# Minibinder variants against BioD

The binder covered a surface of the target where a helical face meets strands and nearby loops, with hydrophobic side chains lying among many lysines. The target was the ATP-dependent dethiobiotin synthetase BioD from Wigglesworthia glossinidia brevipalpis. All structures, gains, losses and ties described here were computed, not measured.

Target sequence: MINRYFITGTDTNIGKTISVCALLQYLNKLGNKSVGCKLISSGCKKIKNKIFNEDVVNIMKYNNIKFKYKDINPFAFLEKTAPHIASKRKNIFINHILLSNKLNKFLNYDIDYLIIEGFGGWKVPINSNSMYSEWVSNEKLPIILVVGIKLGCINHALLTIESIKNSNAIILGWIANHLEKDLINKNDYFKYLKKVIKYPLIGKIPFIKNKKNFSNLHKYIFLKKVI

Starting minibinder, 79 residues: GYTKEDLKVLDYFSERYGDARLLIFFFKVVYEETDGEPWTDEEMDEFFNAFGFPEEDRKVFLEFVRKNHPEIYDFPENR

Modelled complex:
């Protein structure tokens, strides 16, 4: 039985990837077979006639079961834009059936945890008719919400949580990711979020200046057996 | 594992160009995904230009790769 978690965030660029890497490192240290994936990516680079995404490669570094790149990131776009725009321009159609088919390939492997990184925030179109959030809800994927600690994060977190709840999706917990070294009143923002978010805090990632410390993120995760 | 001197090189590049361990892993992923095709001089130069590597840093980086990951780049002695 694979434990599947979807990682969404309060906005784009708020620490979903570092949070996925932290979760993978934590689960790996506990002796689990754990795999992270990012089904849809944009702003990719073309190298040797193939398309690669830095977030995806970062995730792959902490996977402890080896997969081909295309299994981890089946829908990759060069353009730094919304998936429904990029897919239309490239004449590539993404829908809920294709997403489910790509996700279901992992069922053929001996995996304990599958961590699925979302794209952008919660309400992201994947084509002209469908939202990524609708697919997450239909697949009944438990959600871990990443909250980037920054000015405006309380509003973004509360609106995102309300939207998730209204779509019958399941919030398992949240991760606070500190985005700025010198954010004024950052402790007050965190304290308020901790008071008002009625779900378990499962991680608190500080601002990390020295990039060599990205291999020890497991210590910032508090994921319990009950979760 | 890396020697103490190798770790100093990784720290130097990490301070200037981003996570150097991730960068090495990225080169290895590309190598594997292209059926074991080593990076050519031209491809590596394009990468160095995109990241703004000065000439001395390119030499240090390539020596690190020669020592620790010789399969991923088309070194002259391998031709």
């Amino acid at each position: 039985m694979i434990n599947r978690y979807f990682i969404t965030g309060t906005d784009t660029n708020i620490g979903k990837t570092i949070s996925v890497c932290a979760l993978l490192q934590y689960l790996n240290k506990l002796g689990n077979k754990s795999v992270g994936c990012k089904l849809i990516s944009s702003g990719c680079k073309k190298i040797k006639n193939k398309i690669f995404n830095e977030d995806v490669v970062n995730i792959m570094k902490y996977n402890n079961i080896k997969f081909k790149y295309k299994d981890i990131n089946p829908f990759a776009f060069l353009e730094k834009t919304a998936p429904h725009i990029a897919s239309k321009r490239k004449n590539i159609f993404i829908n809920h059936i294709l997403l489910s088919n790509k996700l279901n390939k992992f069922l053929n492997y001996d995996i304990d945890y599958l961590i699925i990184e979302g794209f952008g925030g919660w309400k992201v179109p994947i084509n002209s008719n469908s939202m990524y959030s609708e697919w997450v809800s239909n697949e009944k994927l438990p959600i871990i919400l990443v909250v980037g600690i920054k000015l405006g994060c309380i509003n973004h977190a509360l609106l995102t949580i309300e939207s998730i709840k209204n779509s019958n999706a399941i919030i398992l917990g949240w991760i606070a990711n500190h985005l700025e070294k010198d954010l004024i009143n950052k402790n007050d923002y965190f304290k308020y979020l901790k008071k008002v978010i009625k779900y378990p805090l499962i991680g608190k990632i500080p601002f990390i200046k020295n990039k060599k410390n990205f291999s020890n993120l497991h210590k910032y995760i508090f994921l319990k057996k009950v979760i | 594992g890396y020697t103490k001197e190798d770790l100093k090189v990784l720290d130097y590049f990490s301070e200037r160009y981003g996570d150097a361990r991730l960068l090495i892993f990225f080169f290895k992923v590309v190598y594997e995904e292209t059926d074991g095709e080593p990076w050519t001089d031209e491809e590596m130069d394009e990468f160095f230009n995109a990241f703004g590597f000065p000439e001395e840093d390119r030499k240090v980086f390539l020596e690190f790769v020669r020592k620790n990951h010789p399969e991923i780049y088309d070194f002259p002695e391998n031709r």

Each trial altered the best design so far, called the incumbent, and was compared with it.

## Helix 2 and its flanking loops

Trial 1 made the change V29A in binder helix 2 and ranked far lower than the starting design. The valine had only grazed target F52, V57 and M60, and the variant could not be placed on the target with confidence. Such light contacts hardly explained the result, though valine may have supported the binder's own packing.

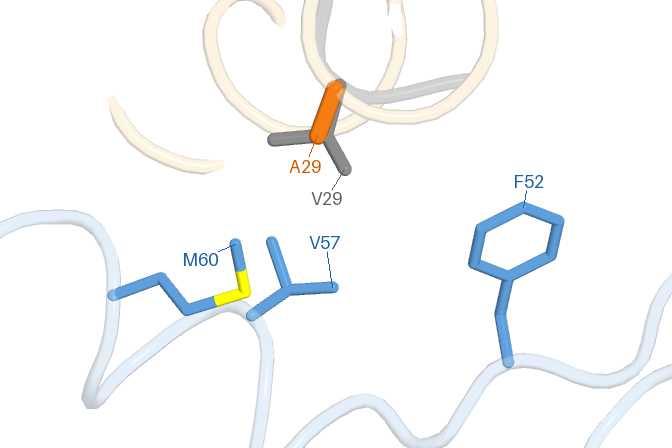
V29A beside target F52, V57 and M60, with the old side chain in gray, the new one in orange and target residues in blue. Dashes in these pictures mark polar contacts in a single prediction; the discussion ignores those that don't recur across predictions.

In trial 2, W39F, in the loop after helix 2, scored far above the starting design. Like tryptophan, phenylalanine lay against target I47 and K48. Binder F26 gained contact with target E54, and hydrogen bonds formed from the binder's E33 backbone to target K50 and from binder T34 to target K48. That lysine lost its hydrogen bond with binder P38 and its salt bridge with binder E43. The smaller ring may have let the loop settle better against the strand. W39F was carried forward.

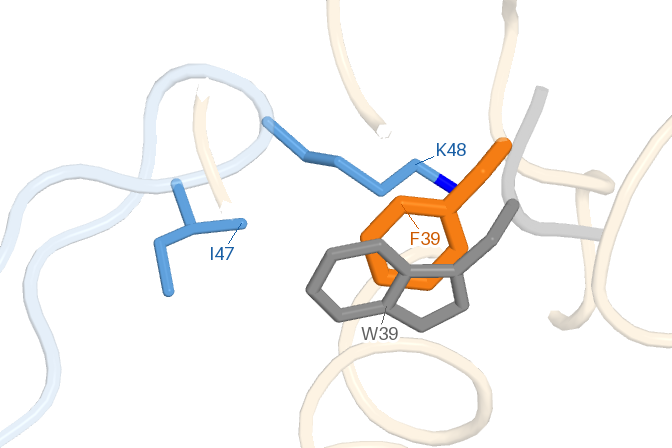
W39F with target I47 and K48.

E33V, in helix 2, put trial 3 far below the new incumbent. Valine still touched target F52 and Y69, but lacked the glutamate's contact with K68 and the hydrogen bonds to K50 and the Y69 backbone. The site probably needed a longer side chain with a tip that could accept a hydrogen bond.

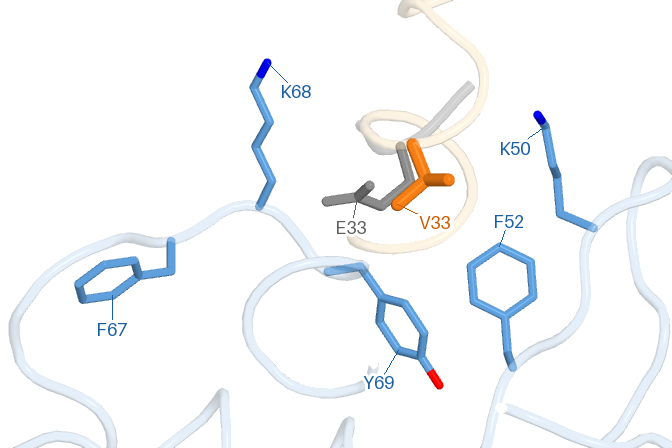
E33V among target K50, F52, K68 and Y69.

Trial 4 combined D19Y, in the loop before helix 2, with F51K in helix 3, and ranked lower. Binder position 19 exchanged a salt bridge with target K61 for packing against K211, K212, F214 and S215. Binder position 51 gave up packing against target K45 and E54 for a salt bridge with E54. Either exchange could have been the costly one.

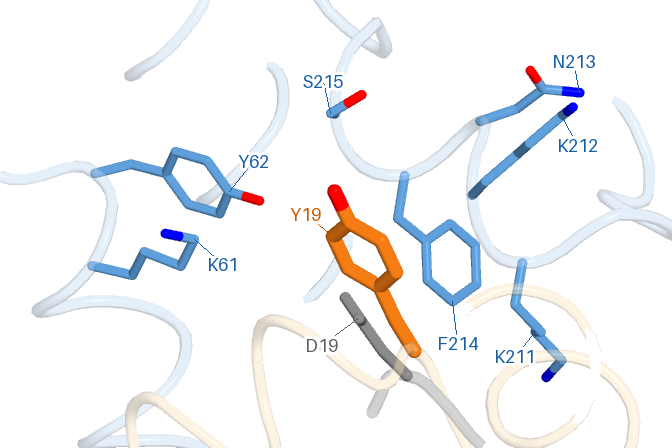
D19Y with target K61 and the stretch from K211 to S215.

With V30L in helix 2, trial 5 scored far below the incumbent. Valine had fitted against target I47, K48 and F52, whereas leucine lost K48. The hydrogen bonds from binder E33 and T34 to target K50 and K48 disappeared, and binder F39 left target I47. Although binder E43 and A50 gained contacts, the larger side chain seemed to unsettle a close fit.

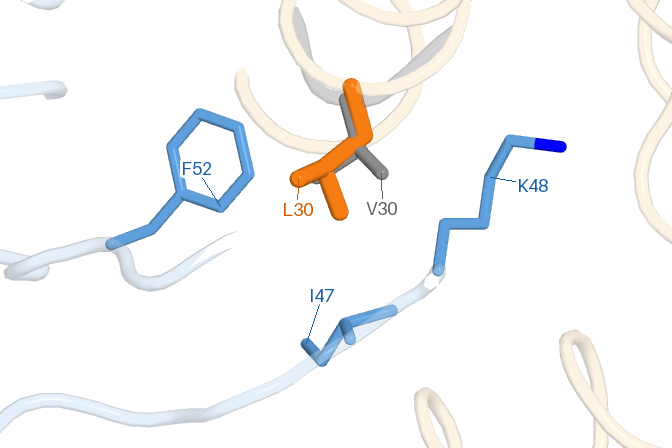
V30L against target I47, K48 and F52.

## The central patch and helix 3

Trial 6 paired R21Y and F26W, both in helix 2, and ranked far lower. Either residue at position 21 only brushed target K61. Tryptophan kept the phenylalanine's contacts with target I47, F52, E54 and V57 and added K45 and N53. However, binder E33 lost its hydrogen bond to target K50, and binder F51 left target E54. Crowding by the larger ring was plausible, but F26W was not tested alone.

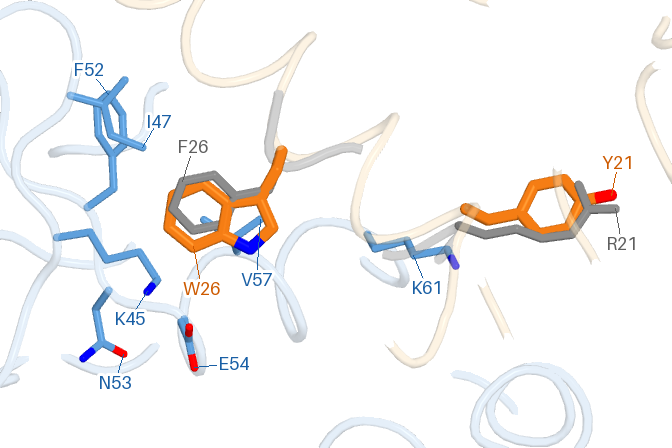
F26W and R21Y with target K45, I47, F52, N53, E54, V57 and K61.

The loop change D19Q and the helix 2 change V30W together scored far below the incumbent in trial 7. Binder D19 had paired with target K61, and binder V30 had rested against target I47, K48 and F52. No reliable arrangement of the new complex emerged for comparison. Excess bulk at position 30 would agree with V30L, although removing the charge at 19 may also have mattered.

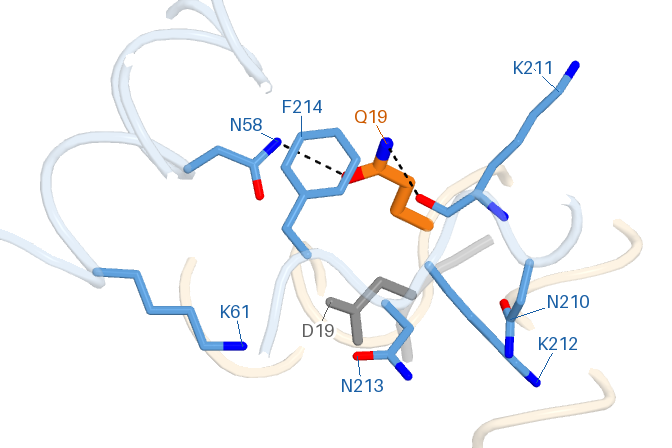
D19Q near target N58, K61 and the loop from N210 to F214.

Trial 8, with L22F in helix 2 and E46G in helix 3, ranked far lower. Phenylalanine retained the leucine's contacts with target V57 and N58 and also reached E54. Glycine removed the glutamate's hydrogen bond to the target K48 backbone. Binder E33, T34 and A50 lost hydrogen bonds too, while binder E37 and P38 gained contacts with target K48. Added bulk, the missing bond or a loosened helix could each have contributed.

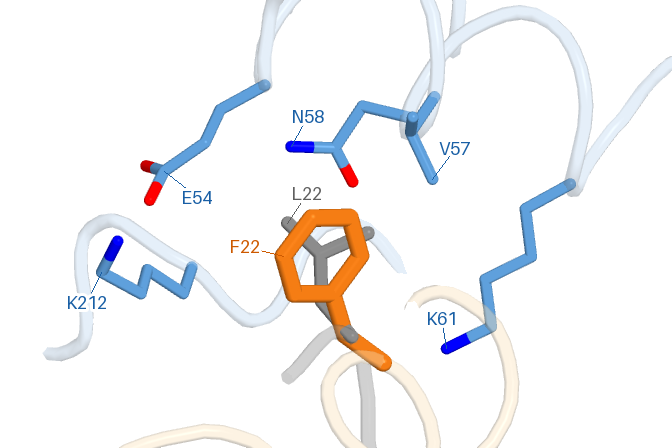
L22F beside target E54, V57, N58, K61 and K212.

F47G, in helix 3, scored about level with the incumbent in trial 9 and was not kept. Both residues made only glancing contact with target I47, and binder F26 picked up target K45. The ring at position 47 apparently contributed little to this interface.

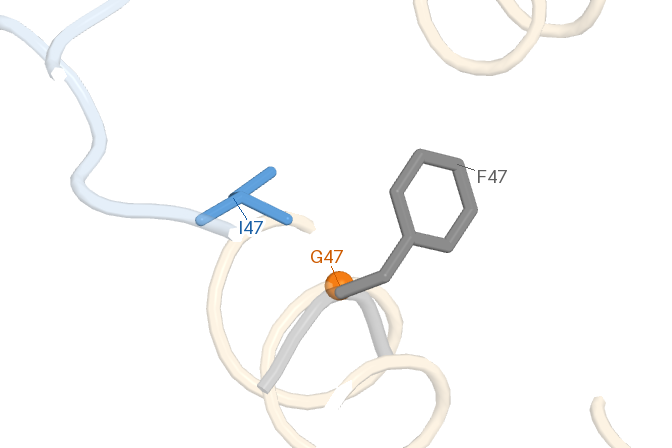
Binder change F47G next to target I47.

Trial 10 introduced F25E in helix 2 and ranked lower. The ring had spanned V57, M60 and K61 on the target helix. Glutamate kept only V57 and formed no salt bridge with the nearby lysine. This spot seemed to favor nonpolar cover, which suits methionine and the hydrocarbon stem of lysine alike.

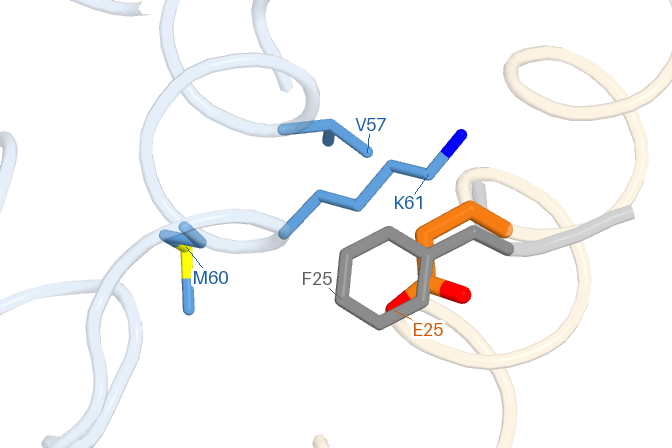
F25E facing target V57, M60 and K61.

At the next position, F26N scored far below the incumbent in trial 11. Phenylalanine had linked target strand residues I47 and F52 with helical E54 and V57, but asparagine touched only V57. Binder E33 also lost its hydrogen bond to target K50. A small polar side chain was probably unable to fill this largely hydrophobic junction.

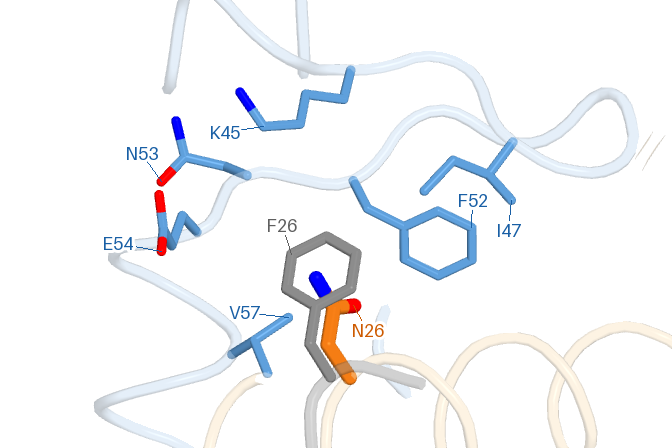
F26N with target I47, F52, E54 and V57 and their neighbors.

## The rim and its links to the center

Trial 12 joined E15V in helix 1 to E43L in helix 3 and ranked lower. Position 15 had no lasting target contact either way, and leucine lay against target K48 as glutamate had. The losses came elsewhere: binder D19, F26 and V30 parted from target K61, I47 and K48, respectively. Removing negative charge near so many lysines may have hurt, but the contacts at the changed positions did not explain the drop.

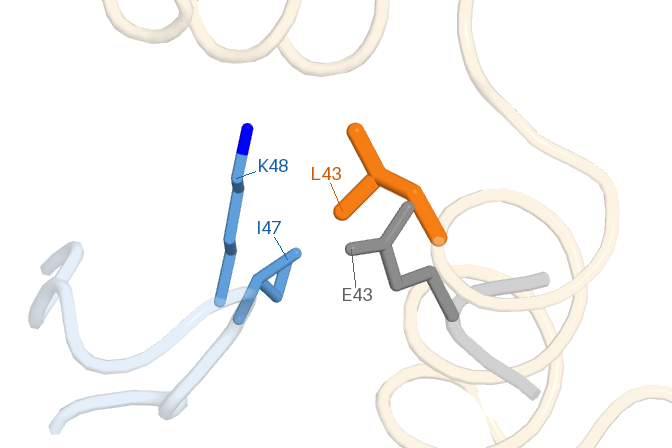
E43L beside target I47 and K48.

In trial 13, E32Q in helix 2 and T34Y in the following loop scored far below the incumbent. Neutral glutamine reduced a salt bridge with target K66 to a marginal contact. Tyrosine stayed against target K48 and K50, with a hydrogen bond now to the K48 backbone, and binder D35 gained a salt bridge with target K68. The lost charge and the bulkier loop residue were both possible causes.

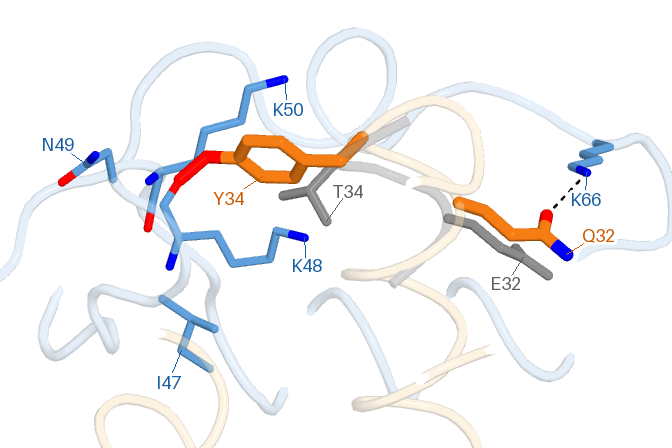
T34Y and E32Q with target K48, K50 and K66 and nearby residues.

Trial 14 tested F51N in helix 3 and ranked far lower. The ring had rested on target K45 and E54, whereas asparagine held no stable contact. Binder F26 left target E54, and binder E33 and T34 lost their hydrogen bonds to target K50 and K48. F51 probably steadied this edge of the interface. The longer lysine in trial 4 had still reached target E54, which may explain that milder drop, although D19Y clouded the comparison.

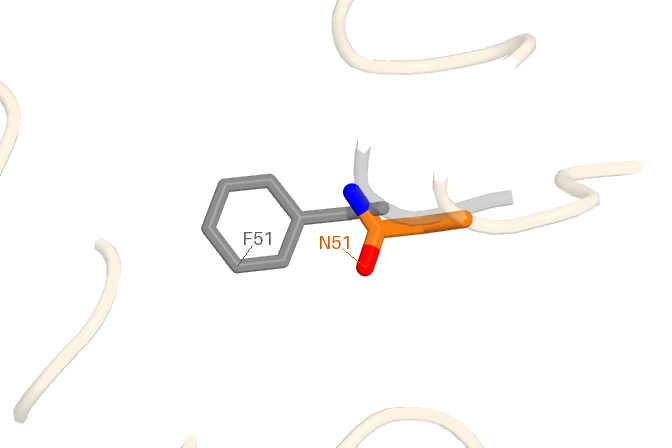
F51N, with the old binder laid onto the new pose and no target residue near enough to draw.

F25Q and F26V, adjacent in helix 2, placed trial 15 far below the incumbent. Each new side chain touched only target V57, giving up M60 and K61 on one side and I47, F52 and E54 on the other. This agreed with the single changes at both positions and suggested that a small hydrophobic residue could not stand in for F26, though F26V was not isolated.

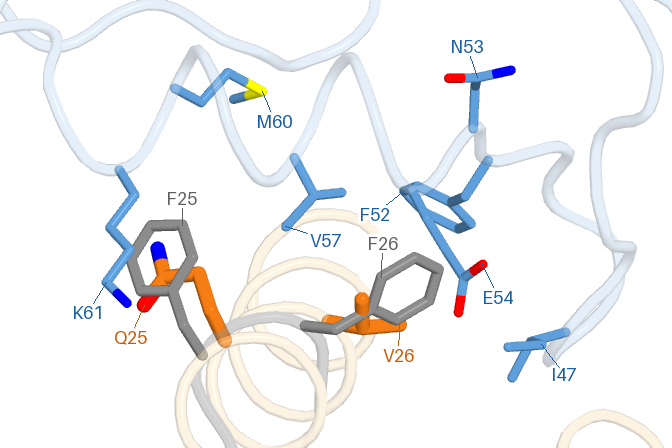
F26V and F25Q across target I47, F52, E54, V57, M60 and K61.

Trial 16 carried D19Y and T34E, in the loops flanking helix 2, and ranked far lower. Tyrosine lost the salt bridge with target K61 and this time only skimmed E54 and N210. Glutamate kept the threonine's packing against target K48 and K50, but replaced its hydrogen bond to K48 with a salt bridge to K50. Neither change was tried alone, so their shares remained unclear.

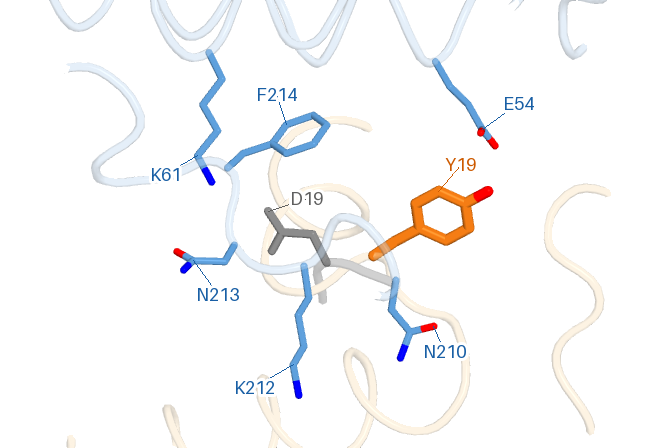
D19Y near target E54, K61, N210 and K212 to F214.

Trial 17 combined T3D, near the N terminus, with G36N, in the loop after helix 2, and scored above the incumbent. Neither position held a lasting target contact before or after. Binder L22 shifted from target V57 to K61 and F214, and binder D19 lost its salt bridge with target K61. The contacts offered no direct explanation, though effects on local conformation or overall charge were possible. Both changes were kept.

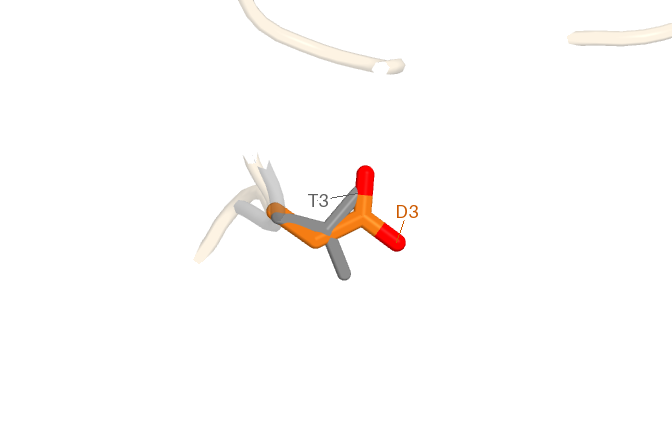
T3D, with no target residue close enough to be shown.

## The interface as a whole

The best design overall carried T3D, G36N and W39F. It ranked far higher than the start, and its interface was predicted with confidence.

Final sequence: GYDKEDLKVLDYFSERYGDARLLIFFFKVVYEETDNEPFTDEEMDEFFNAFGFPEEDRKVFLEFVRKNHPEIYDFPENR

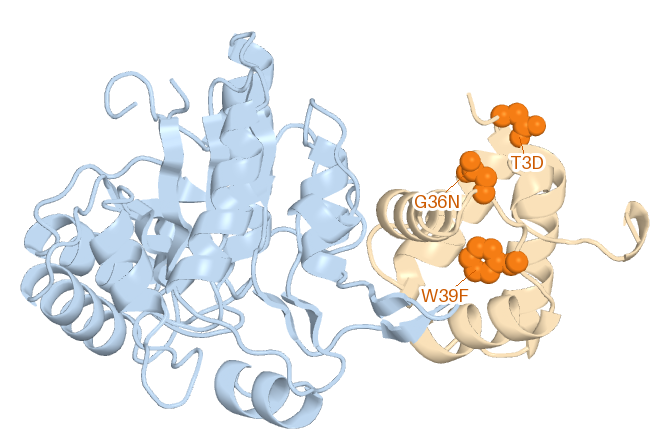
The final complex, with the target in pale blue, the binder in pale orange and side chains that differ from the start as orange spheres.

The predictions favored a closely fitted hydrophobic face on binder helix 2: phenylalanine at 25 over target V57, M60 and K61, phenylalanine at 26 between the target's strands and helix, and valines at 29 and 30. Beside it, they preferred phenylalanine to tryptophan at binder position 39, and phenylalanine at 51 against target K45 and E54.

At the rim, they favored glutamate at binder position 33, reaching the target Y69 backbone. The best design also retained binder L22 and the polar links from binder E32 to target K66 and from binder T34 and E46 to target K48, though these positions were tested only in pairs. The ring of binder F47 appeared dispensable.

The predictions argued against small or polar replacements at binder positions 25, 26 and 51, trimming 29, enlarging 30 and removing the polar tip of 33. Extra bulk or a new salt bridge generally did not pay when the hydrogen bonds to target K48 and K50 were lost along the way.